# Designing a minibinder against a Vibrionaceae chitinase

This site poses a problem of mixed chemistry. Strand backbone offers hydrogen bonds, aliphatic and aromatic side chains offer nonpolar surface, and charged groups lie among them. A binder has to cover this patchwork while compensating the polar groups from which it displaces water.

The target is a chitinase from Vibrionaceae, possibly a single domain of the enzyme: MKVFEQSAVKHKLIGYWHNFVNGAGCPIPLSEMSKAWDIIDIAFAENDRNSDGTVHFNLYSGDIYSDCPALDPQKFKQDMAALQAEGKVFVLSLGGAEGTITLNTDTDEANFVSSLTDIVKEWGFDGLDIDLESGSNLLHGTQIQARLPGALKKIEANMGGDMYLTMAPEHPYVHGGMIAYSGIWGHTFR

The starting design is a 65-residue minibinder: SKRDAVAIARTRPLEEGLYELEATIYYRDDRGRLRAKIVRVPYRNREELFRAIIEIRRVLDEVAS

Structure prediction before any mutation:
């Protein structure tokens, strides 16, 4: 972890790429994305309701509720590698409204670390983004505050010690979520 | 760079055929206090979106200079 490098994300424009259909439209091929972004947050890693810490990432493959085309995993990986060669940074975002990431036990933490390590390595992401929205991902009485910093350090170690980690400095910290994430506040990697 | 600053931008729908690119620009002021500036740029199509992204970049650079 490059905790001592304060400016890894300095003057960076970070944008979200949506791996789902919403009012803003279909997920798009990375080749169609604006080149103006510096860091791309892939939204989102997912977990099942009543999660045991395990995280999943499944590239949008179509659904019966929309006419949005499925994305091809091989093309996605190829396009990402090409953009990374141009200096872009891709991080997988932990968040979203539908799942709850809770780390209540040592087993939950181990599953979180193992599954995310596997995902980041398989897809070639440069690291992780923390975007735990106040709703379903900010659960009072969970152990996420105590366990998340250590879990992230373990994932970083599995990646060779040079992983990007991004998060919004004030959300959710300003509105009471600050206590939940104080161990990783304002962290920037190179 | 002269100041620490980063912009985090998301898109959201406003109404049929109209979207908004909302960027939160985090920076530290001259006293080292963390501040946030929110920039919202509406767009209707890909060309306008690309222009909106460039505008947010411009604001980020101004805040950081």

All structures and binding outcomes here are computed, and none has been measured in the laboratory. Each round makes one or more swaps in the working design, the best binder found so far, and compares the result with it.

## Round 1: D4T/P13S

Should we expect D4T/P13S to leave binding intact, or change it?

Leave it intact, the prediction says. In a binder loop, D4 forms a salt bridge with target K10, whereas threonine rests against target F4. On the binder's first strand, P13 touches target G23, and serine finds no lasting partner.

Elsewhere, binder L60 reaches target K12, and a hydrogen bond to target H11 is lost by binder R57 while one is gained by binder D61. These changes may roughly cancel. The working design stays as it is.

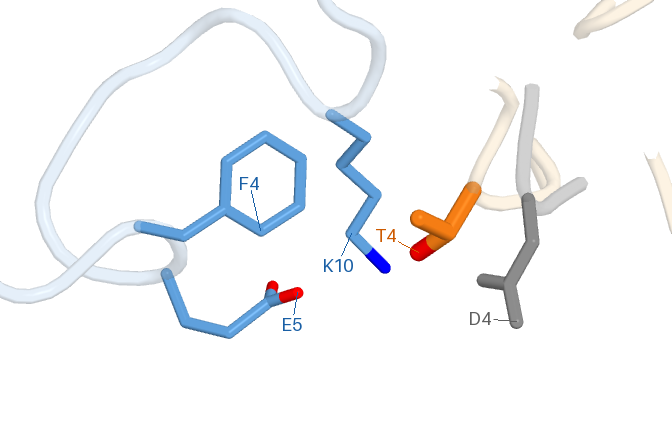
D4T near target F4, E5 and K10, with the old side chain in gray, the new one in orange and target residues in blue. Here and below, any dashes link polar atoms that lie close in one sampled model; the text goes by what most predictions agree on, which may be fewer bonds.

## Round 2: R10L/F50L

Is the R10L/F50L version predicted to be a better binder than the working design?

No, it is predicted to be far poorer. Binder R10, on the first strand, lies against target Y16, hydrogen-bonds to it and pairs with target D131. Binder F50, on the helix, covers target S34.

The variant has no reliable docked position, so its new contacts are unknown. Leucine cannot balance an aspartate's charge, and it offers less surface than phenylalanine. Either loss could matter, and both swaps are discarded.

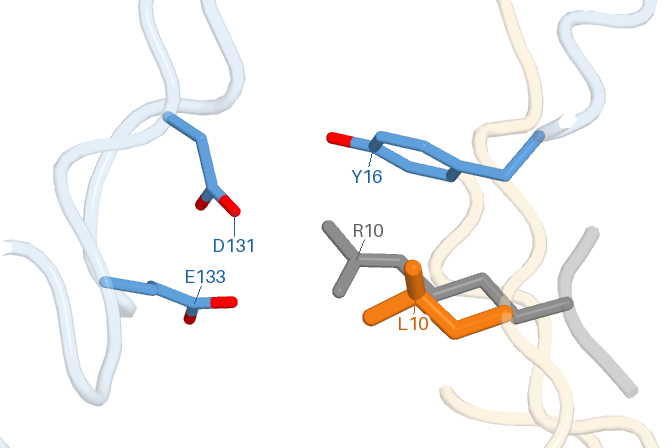
R10L beside target Y16, D131 and E133.

## Round 3: S1Y/L21F

How does S1Y/L21F affect predicted binding?

The variant probably underperforms the working design by a wide margin. Binder S1, at the tip of the chain, has no regular contact, and binder L21, on the second strand, only grazes target W37. With both replaced by aromatic rings, the binder cannot be placed with confidence. The old contacts do not explain so large a drop, and neither swap is kept.

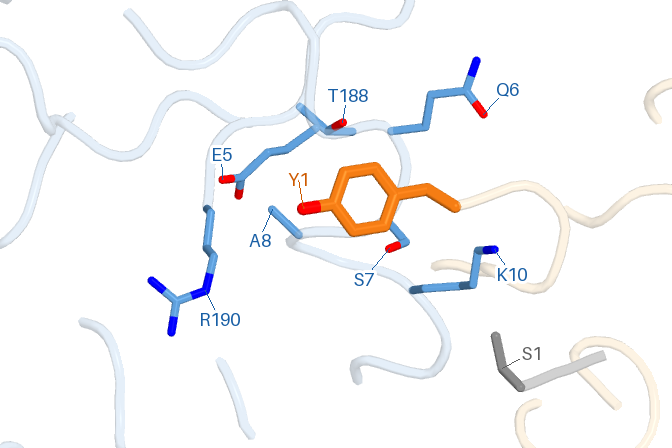
S1Y, with the variant overlaid on the earlier design's pose, near target E5, Q6, S7, A8, K10, T188 and R190.

## Round 4: V6A/R10I

Which is expected to bind more tightly, the V6A/R10I variant or the working design?

The working design is, and it stays. Both swaps fall on the binder's first strand, where V6 nestles against target K12 and I14 and R10 engages target Y16 and D131.

The variant's placement is uncertain. Alanine would cover less of the nonpolar surface, and isoleucine, like leucine before it, leaves the aspartate without this partner. A need for positive charge at position 10 is plausible, though both tests include a second swap.

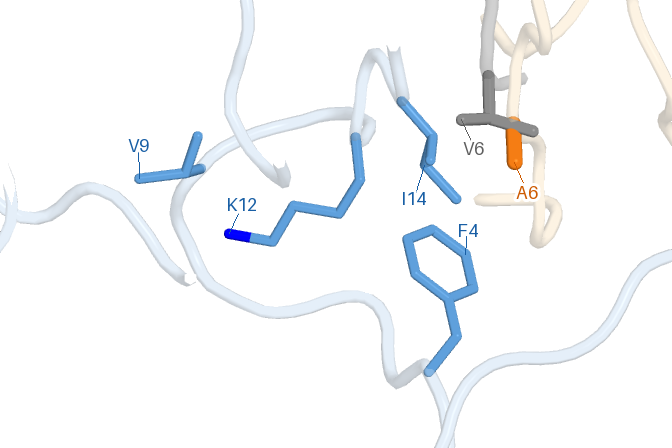
V6A among target F4, V9, K12 and I14.

## Round 5: R57Q

Is predicted binding preserved, improved or reduced following R57Q?

Sharply reduced. From the binder's helix, R57 lies along target L13, hydrogen-bonds to the backbone of target H11 and A36, and forms a salt bridge with target D38. With glutamine, no dependable binding arrangement emerges.

Glutamine can donate hydrogen bonds, but it is shorter and neutral. This single swap suggests that the site depends on arginine's reach and charge, and R57 is retained.

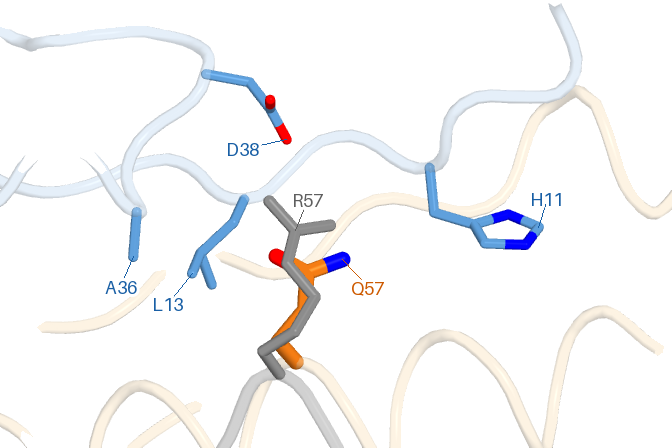
R57Q facing target H11, L13, A36 and D38.

## Round 6: A9M/R57M

Should we expect A9M/R57M to change binding, or leave it intact?

Change it, much for the worse, according to the prediction. Binder A9 pairs its backbone with target I14 and sets its methyl group against target W37, while binder R57 ties down target D38 and nearby backbone.

Again the binder has no convincing placement. Methionine at 57 can mimic arginine's hydrocarbon stem but not its charged tip. At 9 it might crowd the paired strands, though the loss of R57 could suffice to explain the result. Both swaps are dropped.

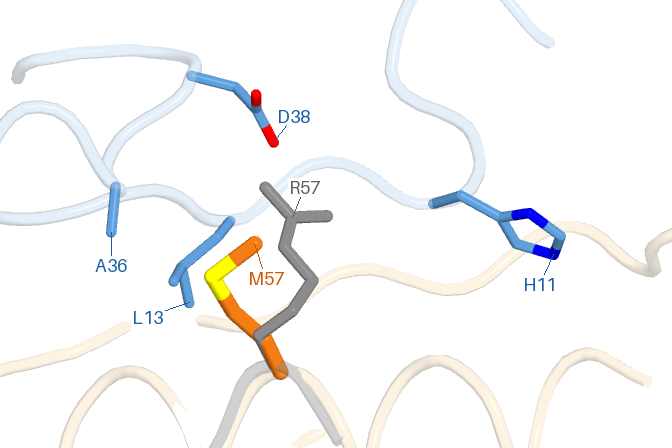
R57M, with the variant overlaid on the earlier design's pose, near target H11, L13, A36 and D38.

## Round 7: I8F

Does I8F make a better binder than the working design?

Yes, it is predicted to be the better binder. On the binder's first strand, I8 touches target I14 and A168. Phenylalanine keeps both and also reaches target Y16 and M167, while binder R46 gains a salt bridge with target E32.

The broad, nonpolar ring probably fills this hydrophobic patch more completely than isoleucine does. I8F enters the working design.

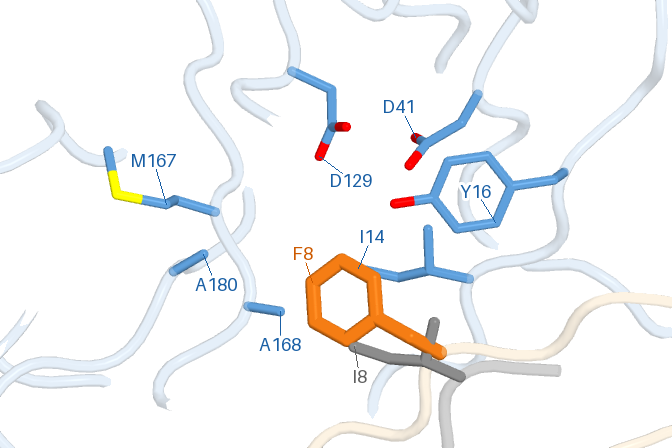
I8F among target I14, Y16, D41, D129, M167, A168 and A180.

## Round 8: V63I

What does V63I do to predicted binding?

The variant probably matches the working design. Position 63 lies near the end of the binder's helix, and neither valine nor isoleucine makes lasting contact with the target. The extra carbon appears to have nothing there to act on, and the swap is set aside.

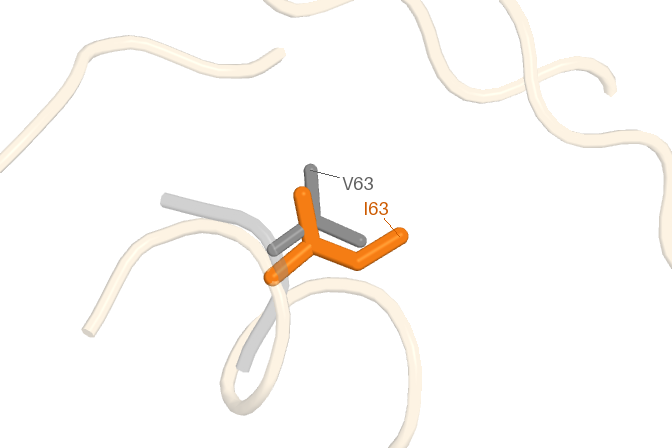
V63I, with no target residue close enough to be drawn.

## Round 9: R46Q

Between the R46Q variant and the working design, which should bind more tightly?

The working design, by prediction. Binder R46, early in the helix, engages target E32 through packing, a backbone hydrogen bond and a salt bridge. Glutamine sustains none of these, and the binder shifts.

Binder A5 and L21 pick up contacts with target H11 and W37, but binder Y26, L34 and F50 lose theirs with target E170, P169 and S34, respectively. The long arginine seems to help hold the whole binder in position, so it stays.

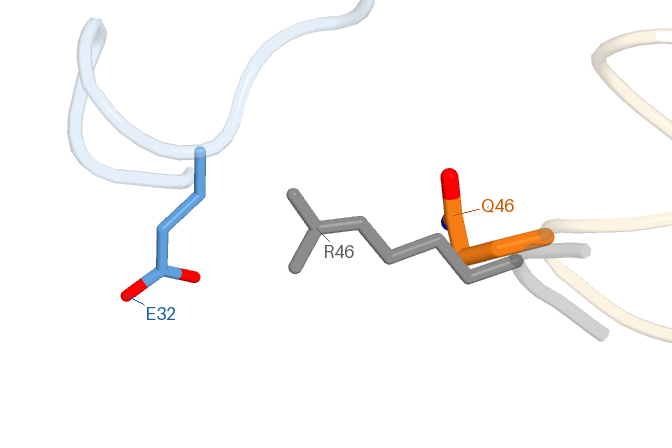
R46Q beside target E32.

## Round 10: Y19I/V39A

Does Y19I/V39A preserve, improve or reduce predicted binding?

It improves it. On the binder's second strand, Y19 touches target G23 and A24, whereas isoleucine touches only A24. Binder position 39, on the third strand, stays clear of the target as valine or alanine. Binder Y26 loses target E170, and binder R46 loses its salt bridge with target E32.

The contacts do not account for the gain, and neither swap can be credited alone. Both join the working design.

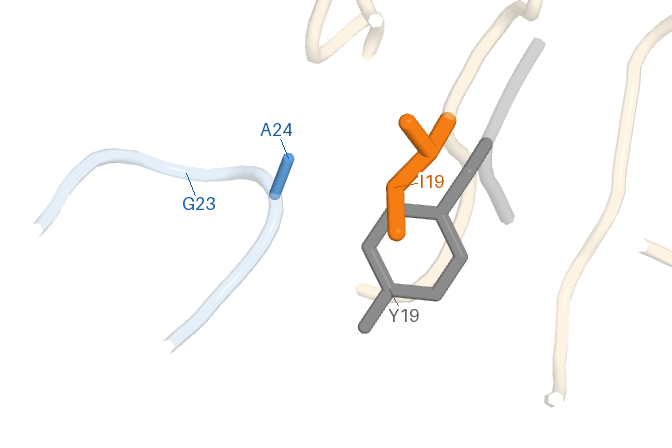
Y19I beside target G23 and A24.

## Round 11: D4R/F8Y/P13Y

Should we expect binding to stay the same after D4R/F8Y/P13Y?

No, it is predicted to change for the worse. Binder D4 by now only brushes target I184, while arginine meets target E5 and hydrogen-bonds to the backbone of E5 and R190. At binder position 8, tyrosine gains a hydrogen bond to the backbone of target M167 but loses the contact with target Y16. At binder position 13, tyrosine keeps target G23 and gives up A24.

The new hydrogen bonds may not repay the lost packing or the cost of taking a hydroxyl out of water. No one swap can be blamed, and all three are left behind.

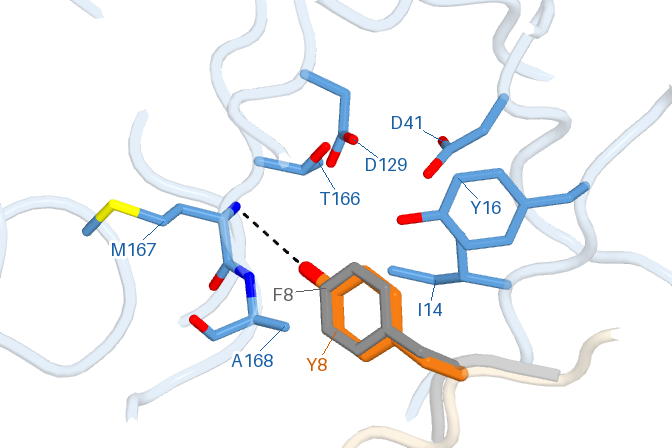
F8Y among target I14, Y16, D41, D129, T166, M167 and A168.

## Round 12: R10K

Is the R10K version a better binder than the working design?

No, the two are predicted to be on par. Binder R10 currently pairs with target D131 and E133, and both touches and hydrogen-bonds to target Y16. Lysine keeps only the D131 salt bridge and the packing on Y16.

Together with the leucine and isoleucine variants, this suggests that a long, positive side chain matters more than arginine's extra bonds. The working design is unchanged.

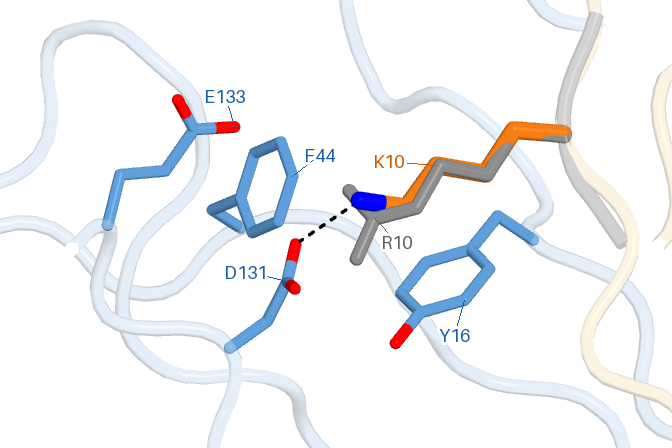
R10K near target Y16, F44, D131 and E133.

## Round 13: R10K/L49N/V63I

How does R10K/L49N/V63I fare against the working design in predicted binding?

It probably outperforms it. Lysine at binder position 10 again keeps target Y16 and D131 while releasing E133. Positions 49 and 63 on the binder's helix have no sustained target contact before or after, and binder R46 regains its salt bridge with target E32.

R10K and V63I each look neutral alone, so L49N or the combination may act indirectly, perhaps by adjusting how the helix sits. L49N is never tested alone, so the cause remains open. All three swaps are carried forward.

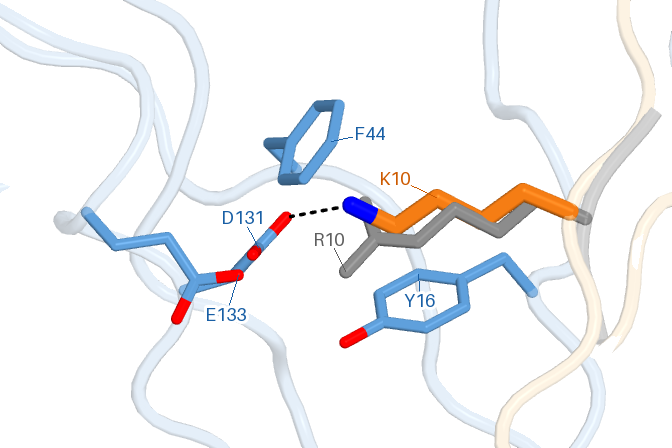
R10K near target Y16, F44, D131 and E133.

## Round 14: R57Y

Which is expected to hold the target more tightly, the R57Y variant or the working design?

The working design, by a long way. Tyrosine on the binder's helix rests against target H11 and L13, but loses arginine's salt bridge with target D38 and hydrogen bond to the backbone of target A36. Binder V6 and D61 gain contacts with target F189 and H11, while binder P13 and L21 lose target A24 and W37.

Glutamine, methionine and tyrosine all lack the positive tip, which suggests that neutral bulk or polarity cannot replace it. R57 stays.

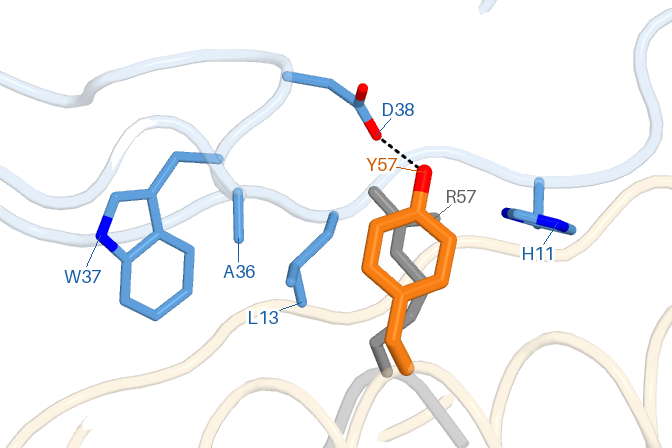
R57Y facing target H11, L13, A36, W37 and D38.

## Round 15: E16P/F50D

Is predicted binding preserved, improved or reduced with E16P/F50D?

Reduced. Binder position 16, in a loop, makes no steady contact with the target as either residue. Binder F50 covers target S34, which aspartate hardly reaches. Binder Y26 and L34 gain target F189, and binder I53 gains target A36, apparently without making up the loss.

As with leucine in round 2, a smaller side chain at 50 may give up useful packing, although here proline could also strain its loop. Neither swap is adopted.

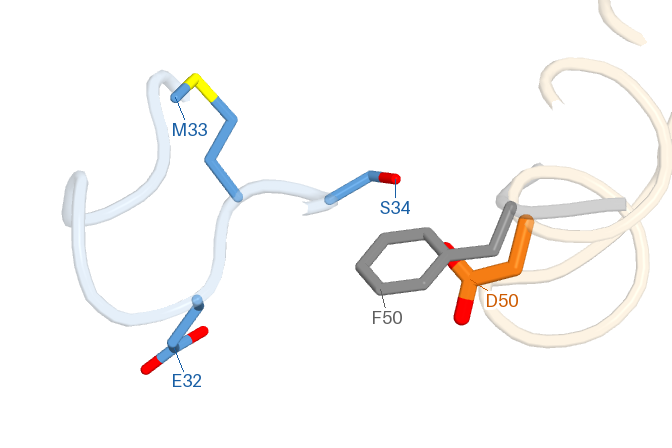
F50D beside target E32, M33 and S34.

## What this target wants from a binder

The best design overall comes from round 13 and carries I8F/R10K/Y19I/V39A/L49N/V63I. It is predicted to bind far better than the start, with a confidently modelled interface.

Its sequence is: SKRDAVAFAKTRPLEEGLIELEATIYYRDDRGRLRAKIARVPYRNREENFRAIIEIRRVLDEIAS

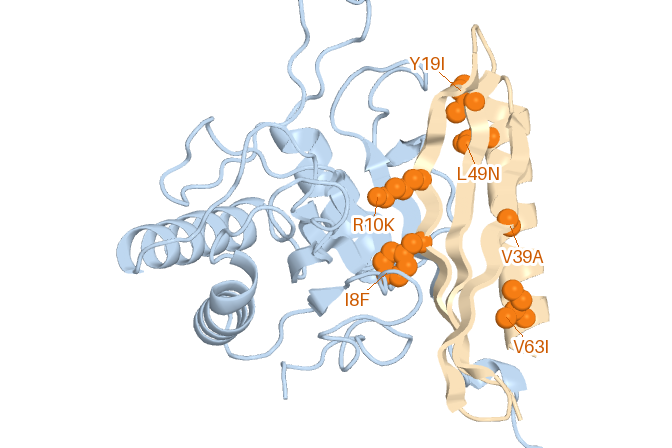
The final complex, with the target in pale blue, the binder in pale orange and side chains that differ from the start as orange spheres.

The predictions favor a binder strand that pairs its backbone with target K12, I14 and Y16 through binder A5, A7 and A9. Along this strand, they favor phenylalanine at 8, against target I14, M167 and A168, and lysine or arginine at 10, across target Y16 toward D131. On the helix, they favor arginine at 57 for target D38 and the backbone of A36, and arginine at 46 for target E32.

Nonpolar packing completes the modelled interface: binder V6 on target K12, I14 and W185, binder F50 on target S34, and binder L21 and I53 on target W37. The evidence for these is weaker, since none is changed on its own.

The clearest thing to avoid is a neutral replacement at binder position 57, followed by glutamine at 46. Combined swaps also caution against aliphatic residues at 10, smaller ones at 6 or 50, and tyrosine at 8. Added contacts alone do not guarantee better predicted binding, especially when they come at the cost of the charge pairing with target D38.